A nanobody against a Rhizobium DUF6894 protein

The starting design was a nanobody that sat against a mostly helical face of a DUF6894 domain-containing protein from an unclassified Rhizobium. All structures and effects on binding here were computed predictions, not measurements.

Target: MPRYFFDLHRVDSELFDDEGTEFGKPDDAVIEAEVAILEFFVESFKMSKEFDLVGIRICDAAGVLVREVSSRDILANLISPEVISI

Starting nanobody: QVQLQESGGGLVQAGGSLRVSCAASGRTDGIVVMAWFRQAPGKEREFLAAMSLGGNAFYGDSVRGRFTISRDYAKNSVDLQLDGLRPEDTAVYYCAAGIPKGSADRAGAYAYWGQGTQVTVSS

Residues were numbered sequentially along each chain, without an antibody scheme. In CDR1, Val32 rested on target Val35 and Val33 on target Ile31. CDR2 gathered around target Glu34, hydrogen bonding to it through Ser52, Asn56 and the backbones of Leu53 and Gly54, while Phe58 covered target Asp27, Val30 and Ile31. Framework Tyr73 touched target Asn77. In CDR3, Ser103 and the Ala104 backbone hydrogen bonded to target Asp28, and Asp105 formed a salt bridge with target Lys25. Each mutant was made from the best design so far, called the parent, and compared with it.

With lysine in place of Leu53 and tryptophan in place of Ser103, the nanobody's predicted interface was far less stable. Leu53 had lain against target Ile74 and Asn77, and Ser103 had bonded to target Asp28. The mutant could not be placed reliably. A charge at a hydrophobic contact or a large ring at a polar one might have been responsible.

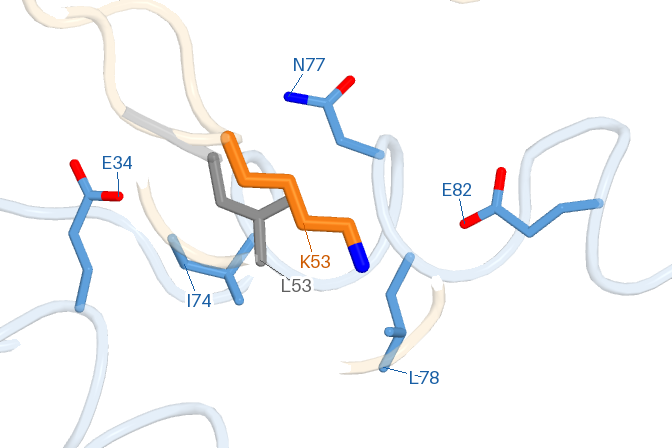
Lysine in place of Leu53, overlaid on the parent's pose, with the old side chain gray, the new one orange and target residues, including Glu34, Ile74 and Asn77, blue. Each close-up shows one of several predicted models, with close polar atoms joined by dashes; the discussion ignores those that don't recur across predictions.

According to the prediction, the mutant with valine in place of Gly54 bound far worse than the parent. The glycine backbone had bonded to target Glu34, and no dependable pose emerged with valine. Glycine's small size and backbone freedom probably let the loop approach that carboxylate.

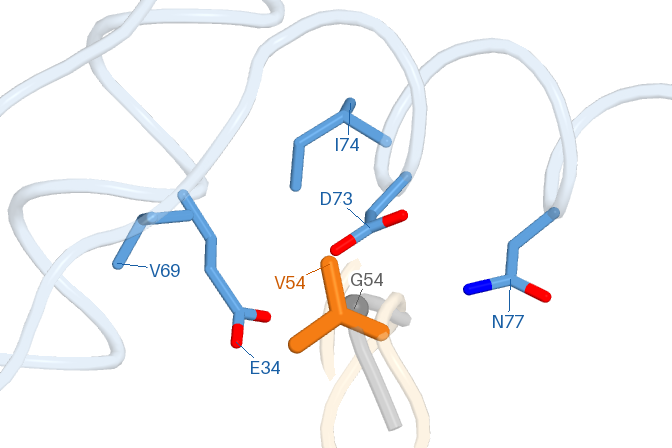
Valine in place of Gly54, near target Glu34, Val69 and Ile74.

With leucine in place of the nanobody's Ile31, modelled binding moved upward. Neither side chain made lasting contact with the target, so the contacts did not explain the gain. This mutant became the parent.

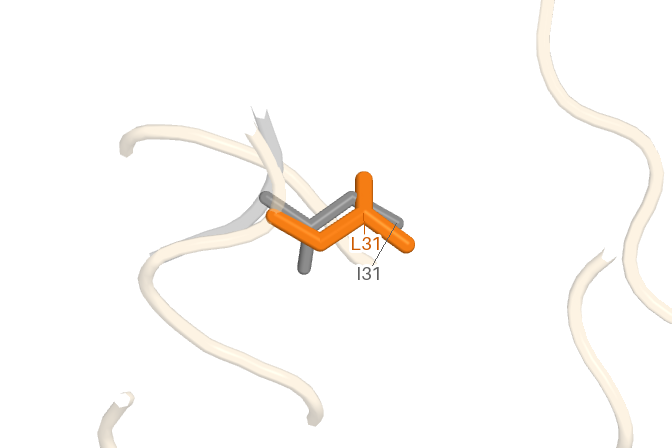
Leucine in place of nanobody Ile31, with no target residue close enough to draw.

The mutant with tyrosine in place of Leu53 was expected to bind far more weakly than the parent. Tyrosine kept leucine's contacts, reached target Leu38 and bonded to the backbone of target Asn77. The pose shifted, however, and nanobody Asp29 met target Val83. The ring may have fitted only by displacing the binder, at a cost the added contacts did not repay.

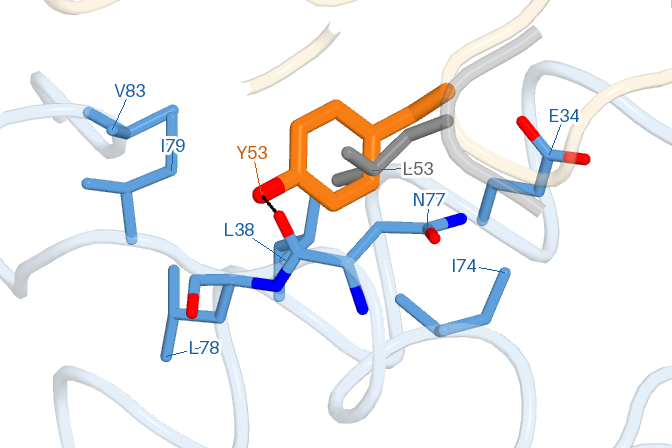
Tyrosine in place of Leu53, near target Leu38, Ile74 and Asn77.

Serine in place of Leu53, together with threonine in place of Ser103, seemed to hurt predicted binding badly. Ser53 kept the backbone bonds, added a bond to target Glu34 and touched target Leu78, but no longer packed against Ile74 and Asn77. Thr103 touched target Asp28 without serine's hydrogen bond. Either loss could have mattered.

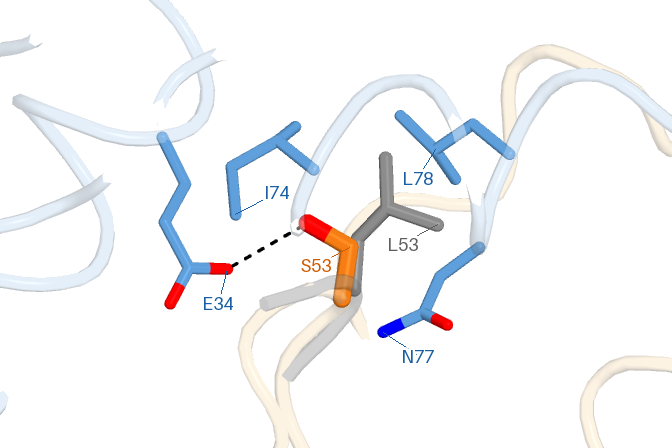
Serine in place of Leu53, near target Glu34, Ile74 and Leu78.

With lysine in place of Asp105, the modelled interface was less stable. The salt bridge to target Lys25 gave way to one with target Asp27. The exchange was apparently unequal, perhaps because the new positive charge also lay near Lys25.

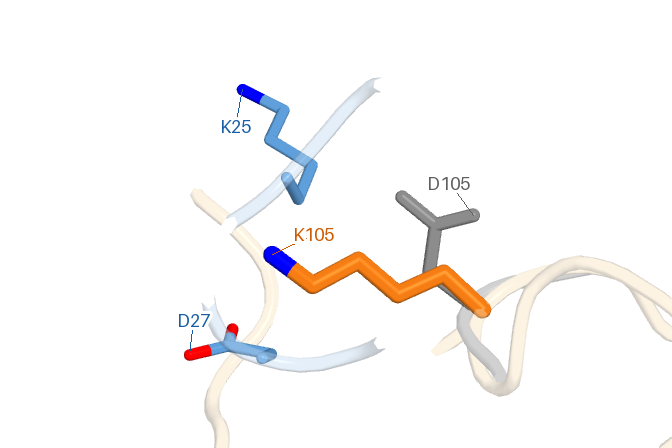
Lysine in place of Asp105, with target Lys25 and Asp27.

The mutant with proline in place of Gly102 was predicted to bind far worse than the parent. Glycine had only grazed target Asp28, yet the mutant had no convincing pose. Proline restricts the backbone and may have distorted the neighbouring stretch of CDR3 that bonded to Asp28.

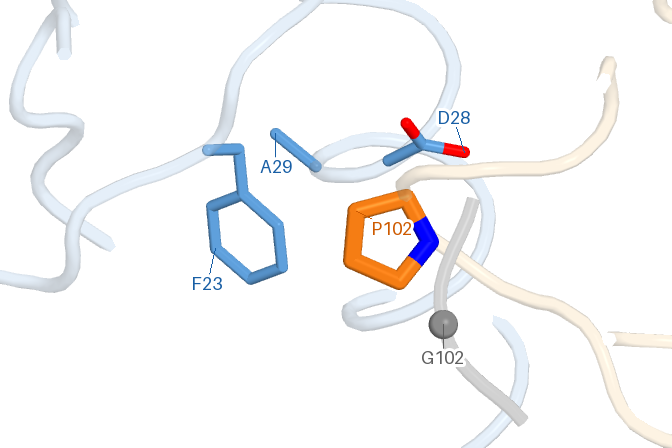
Proline in place of Gly102, overlaid on the parent's pose near target Phe23, Asp28 and Ala29.

With valine in place of Ala104, computed binding moved downward. The backbone bond to target Asp28 survived and nothing was added, so the contacts left the decline unexplained.

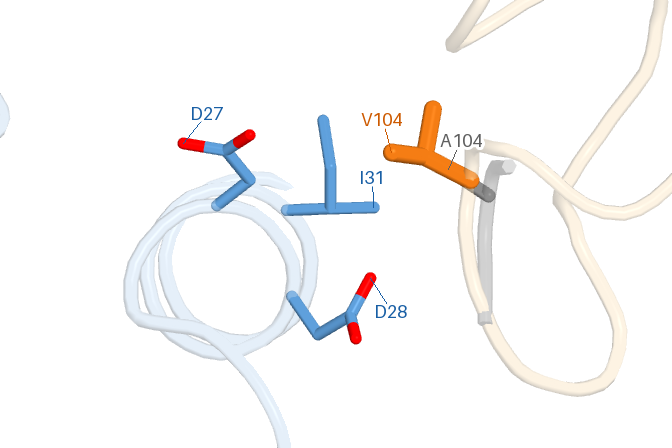
Valine in place of Ala104, beside target Asp27, Asp28 and Ile31.

The mutant with lysine in place of Val32 and tyrosine in place of Ser103 was expected to show far weaker binding. Val32 had made a hydrophobic contact with target Val35, a poor partner for a charge, and tyrosine may have been too large to copy serine's bond to target Asp28. No trustworthy pose was found, and neither change could be blamed alone.

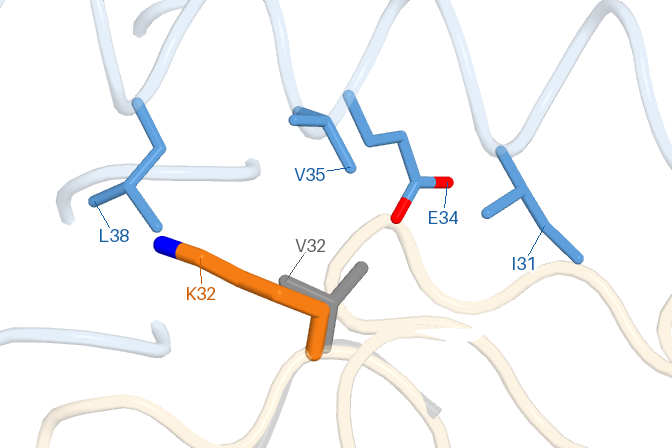
Lysine in place of Val32, overlaid on the parent's pose near target Glu34, Val35 and Leu38.

Tyrosine in place of Phe58 seemed to do little to predicted binding. The ring still lay on target Asp27 and Ile31, although both it and nanobody Asn56 lost contact with target Val30. The added hydroxyl found no bonding partner on the target, and the parent kept phenylalanine.

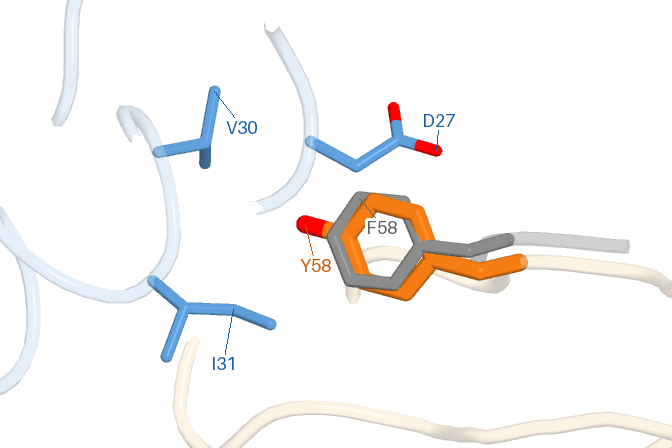
Tyrosine in place of Phe58, with target Asp27, Val30 and Ile31.

With tyrosine in place of Asn56, the predicted interface was more stable. Asparagine had touched target Val30 and bonded to Glu34 and Arg67. Tyrosine gave up those bonds, spread across target Asp27, Val30 and Arg67, and hydrogen bonded to Asp27. Charged side chains also offer carbon surface to a ring, and this broader packing probably outweighed the loss. The change was carried forward alongside Leu31.

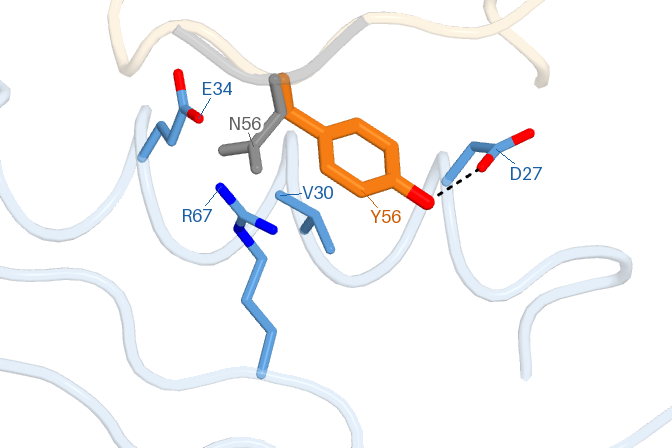
Tyrosine in place of Asn56, among target Asp27, Val30, Glu34 and Arg67.

According to the prediction, the mutant with arginine in place of Gly54 and leucine in place of Phe58 bound far worse. In the parent, Gly54 bonded to target Glu34 and Phe58 covered target Asp27 and Ile31, but the mutant's placement was uncertain. Crowding at position 54 would agree with the valine result, though losing the ring may also have contributed.

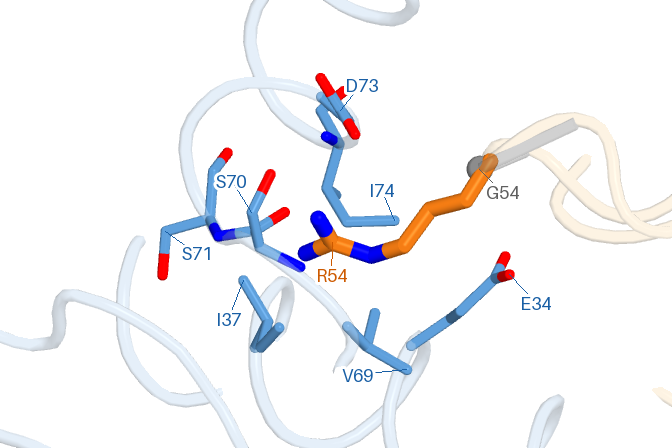
Arginine in place of Gly54, overlaid on the parent's pose near target Glu34, Val69 and Asp73.

With leucine in place of Ala104, modelled binding fell. Leucine kept the backbone bond to target Asp28 and reached Asp27 and Ile31, but nanobody Tyr56 lost its packing and hydrogen bond with Asp27, bonding instead to the backbone of target Glu68. The two binder side chains appeared to compete for the same surface.

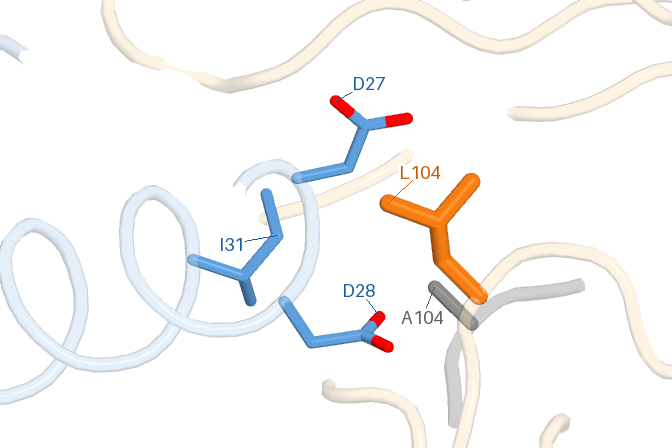
Leucine in place of Ala104, beside target Asp27, Asp28 and Ile31.

The mutant with valine in place of Pro100 and methionine in place of Ser103 was expected to bind far more weakly. Pro100 had only brushed target Ile31 but may have shaped the loop, and methionine lacked a hydroxyl to bond with target Asp28. No reliable pose emerged, and the two effects could not be separated.

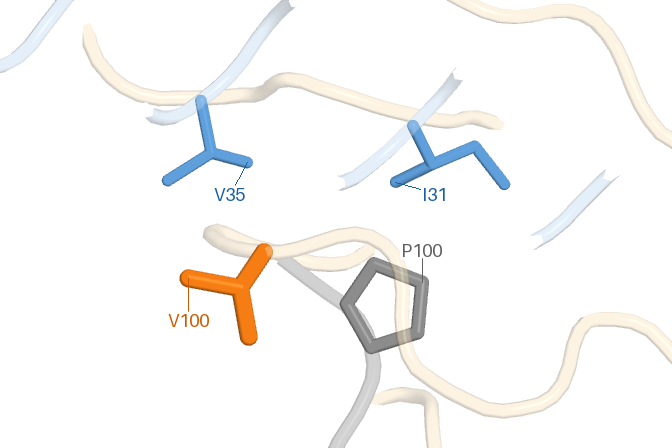
Valine in place of Pro100, overlaid on the parent's pose near target Ile31 and Val35.

Asparagine in place of Phe58, with arginine in place of Gly102, seemed to hurt greatly in the prediction, and the mutant's position on the target remained unresolved. One change removed the ring lying on target Asp27 and Ile31, while the other put a long side chain where glycine had skimmed target Asp28. Either might have sufficed.

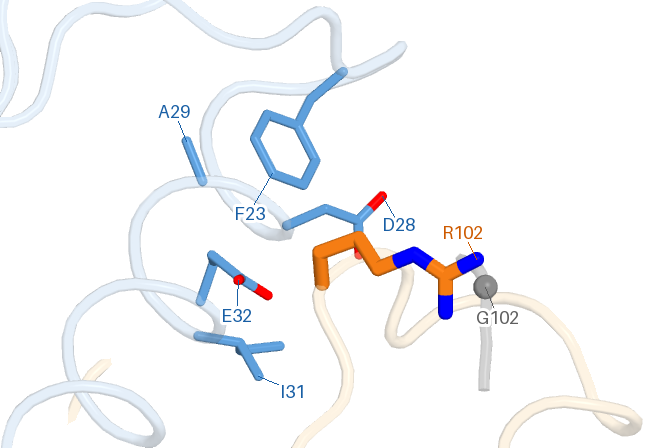
Arginine in place of Gly102, overlaid on the parent's pose near target Phe23, Asp28 and Glu32.

With methionine in place of Ala104, the computed interface was less stable. Like leucine, methionine kept the backbone bond to target Asp28 and reached Asp27 and Ile31, while nanobody Tyr56 lost its hold on Asp27. Valine had fared worse than alanine without that loss, so the broader inference was that this position suited a small residue.

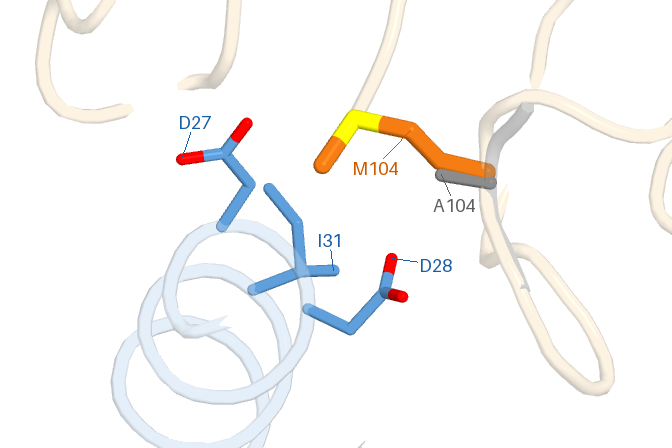
Methionine in place of Ala104, beside target Asp27, Asp28 and Ile31.

With alanine in place of Asp105, modelled binding dropped steeply. The salt bridge to target Lys25 vanished, and alanine made no persistent contact of its own. A new bond from nanobody Tyr56 to target Arg67 did not compensate, suggesting that position 105 needed to reach the target.

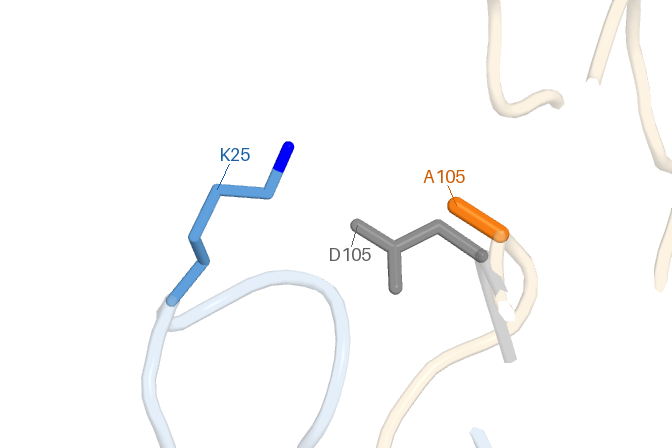
Alanine in place of Asp105, with target Lys25.

The mutant with phenylalanine in place of Asp29 and tyrosine in place of Asp105 was expected to bind more strongly than the parent. Asp29 had scarcely met target Leu78, whereas phenylalanine settled on the hydrophobic patch of Leu38, Val42 and Leu78. Tyr105 traded the salt bridge for packing against target Lys25 and Asp27 and a hydrogen bond to Asp27. Nanobody Ile99 also gained contact with target Val35. Both changes were kept, and since neither was tried alone, the credit belonged to the pair.

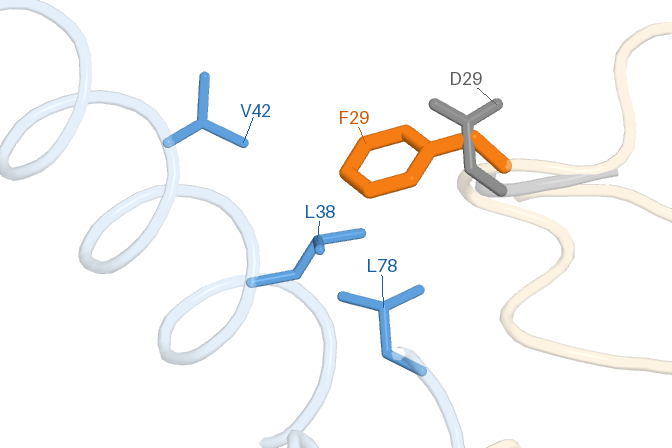
Phenylalanine in place of Asp29, with target Leu38, Val42 and Leu78.

That mutant was the best design overall. It carried Phe29, Leu31, Tyr56 and Tyr105, had a confidently modelled interface, and was predicted to bind far better than the starting nanobody.

Final nanobody: QVQLQESGGGLVQAGGSLRVSCAASGRTFGLVVMAWFRQAPGKEREFLAAMSLGGYAFYGDSVRGRFTISRDYAKNSVDLQLDGLRPEDTAVYYCAAGIPKGSAYRAGAYAYWGQGTQVTVSS

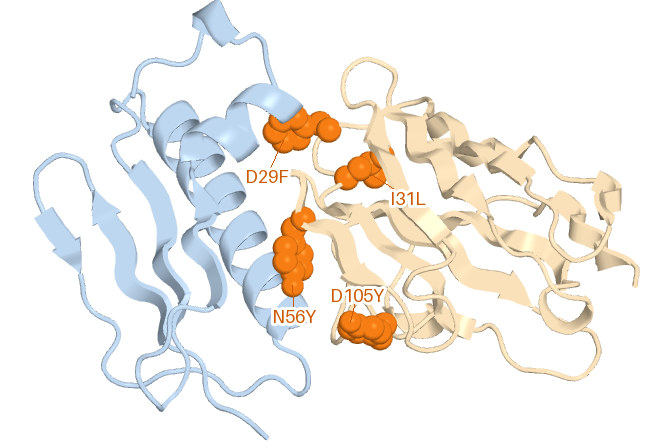
The final complex, with the target pale blue, the nanobody pale orange and the side chains that differ from the start as orange spheres.

The predictions favored a binder that hydrogen bonded to the target's acidic residues and covered the surface around them. Target Glu34 was held by Ser52 and the backbones of Leu53 and Gly54, and target Asp28 by Ser103 and the Ala104 backbone. Leucine suited position 53, against target Ile74, Asn77 and Leu78, while Val32, Val33, Ile99 and Pro100 covered target Ile31 and Val35. Aromatic side chains completed the interface: tyrosine at 56, phenylalanine or tyrosine at 58, and, as a pair, Phe29 on the hydrophobic patch and Tyr105 beside target Lys25 and Asp27. Leucine was preferred at binder position 31 for reasons the contacts did not reveal.

The predictions disfavored replacing Gly54 or Gly102, enlarging Ala104, putting tyrosine at 53, or putting alanine or lysine at 105. Every mutant that altered Ser103 also fared far worse, though always alongside another change. Added contacts were not enough in themselves, and the favored designs kept the small residues that brought the loops close to target Glu34 and Asp28.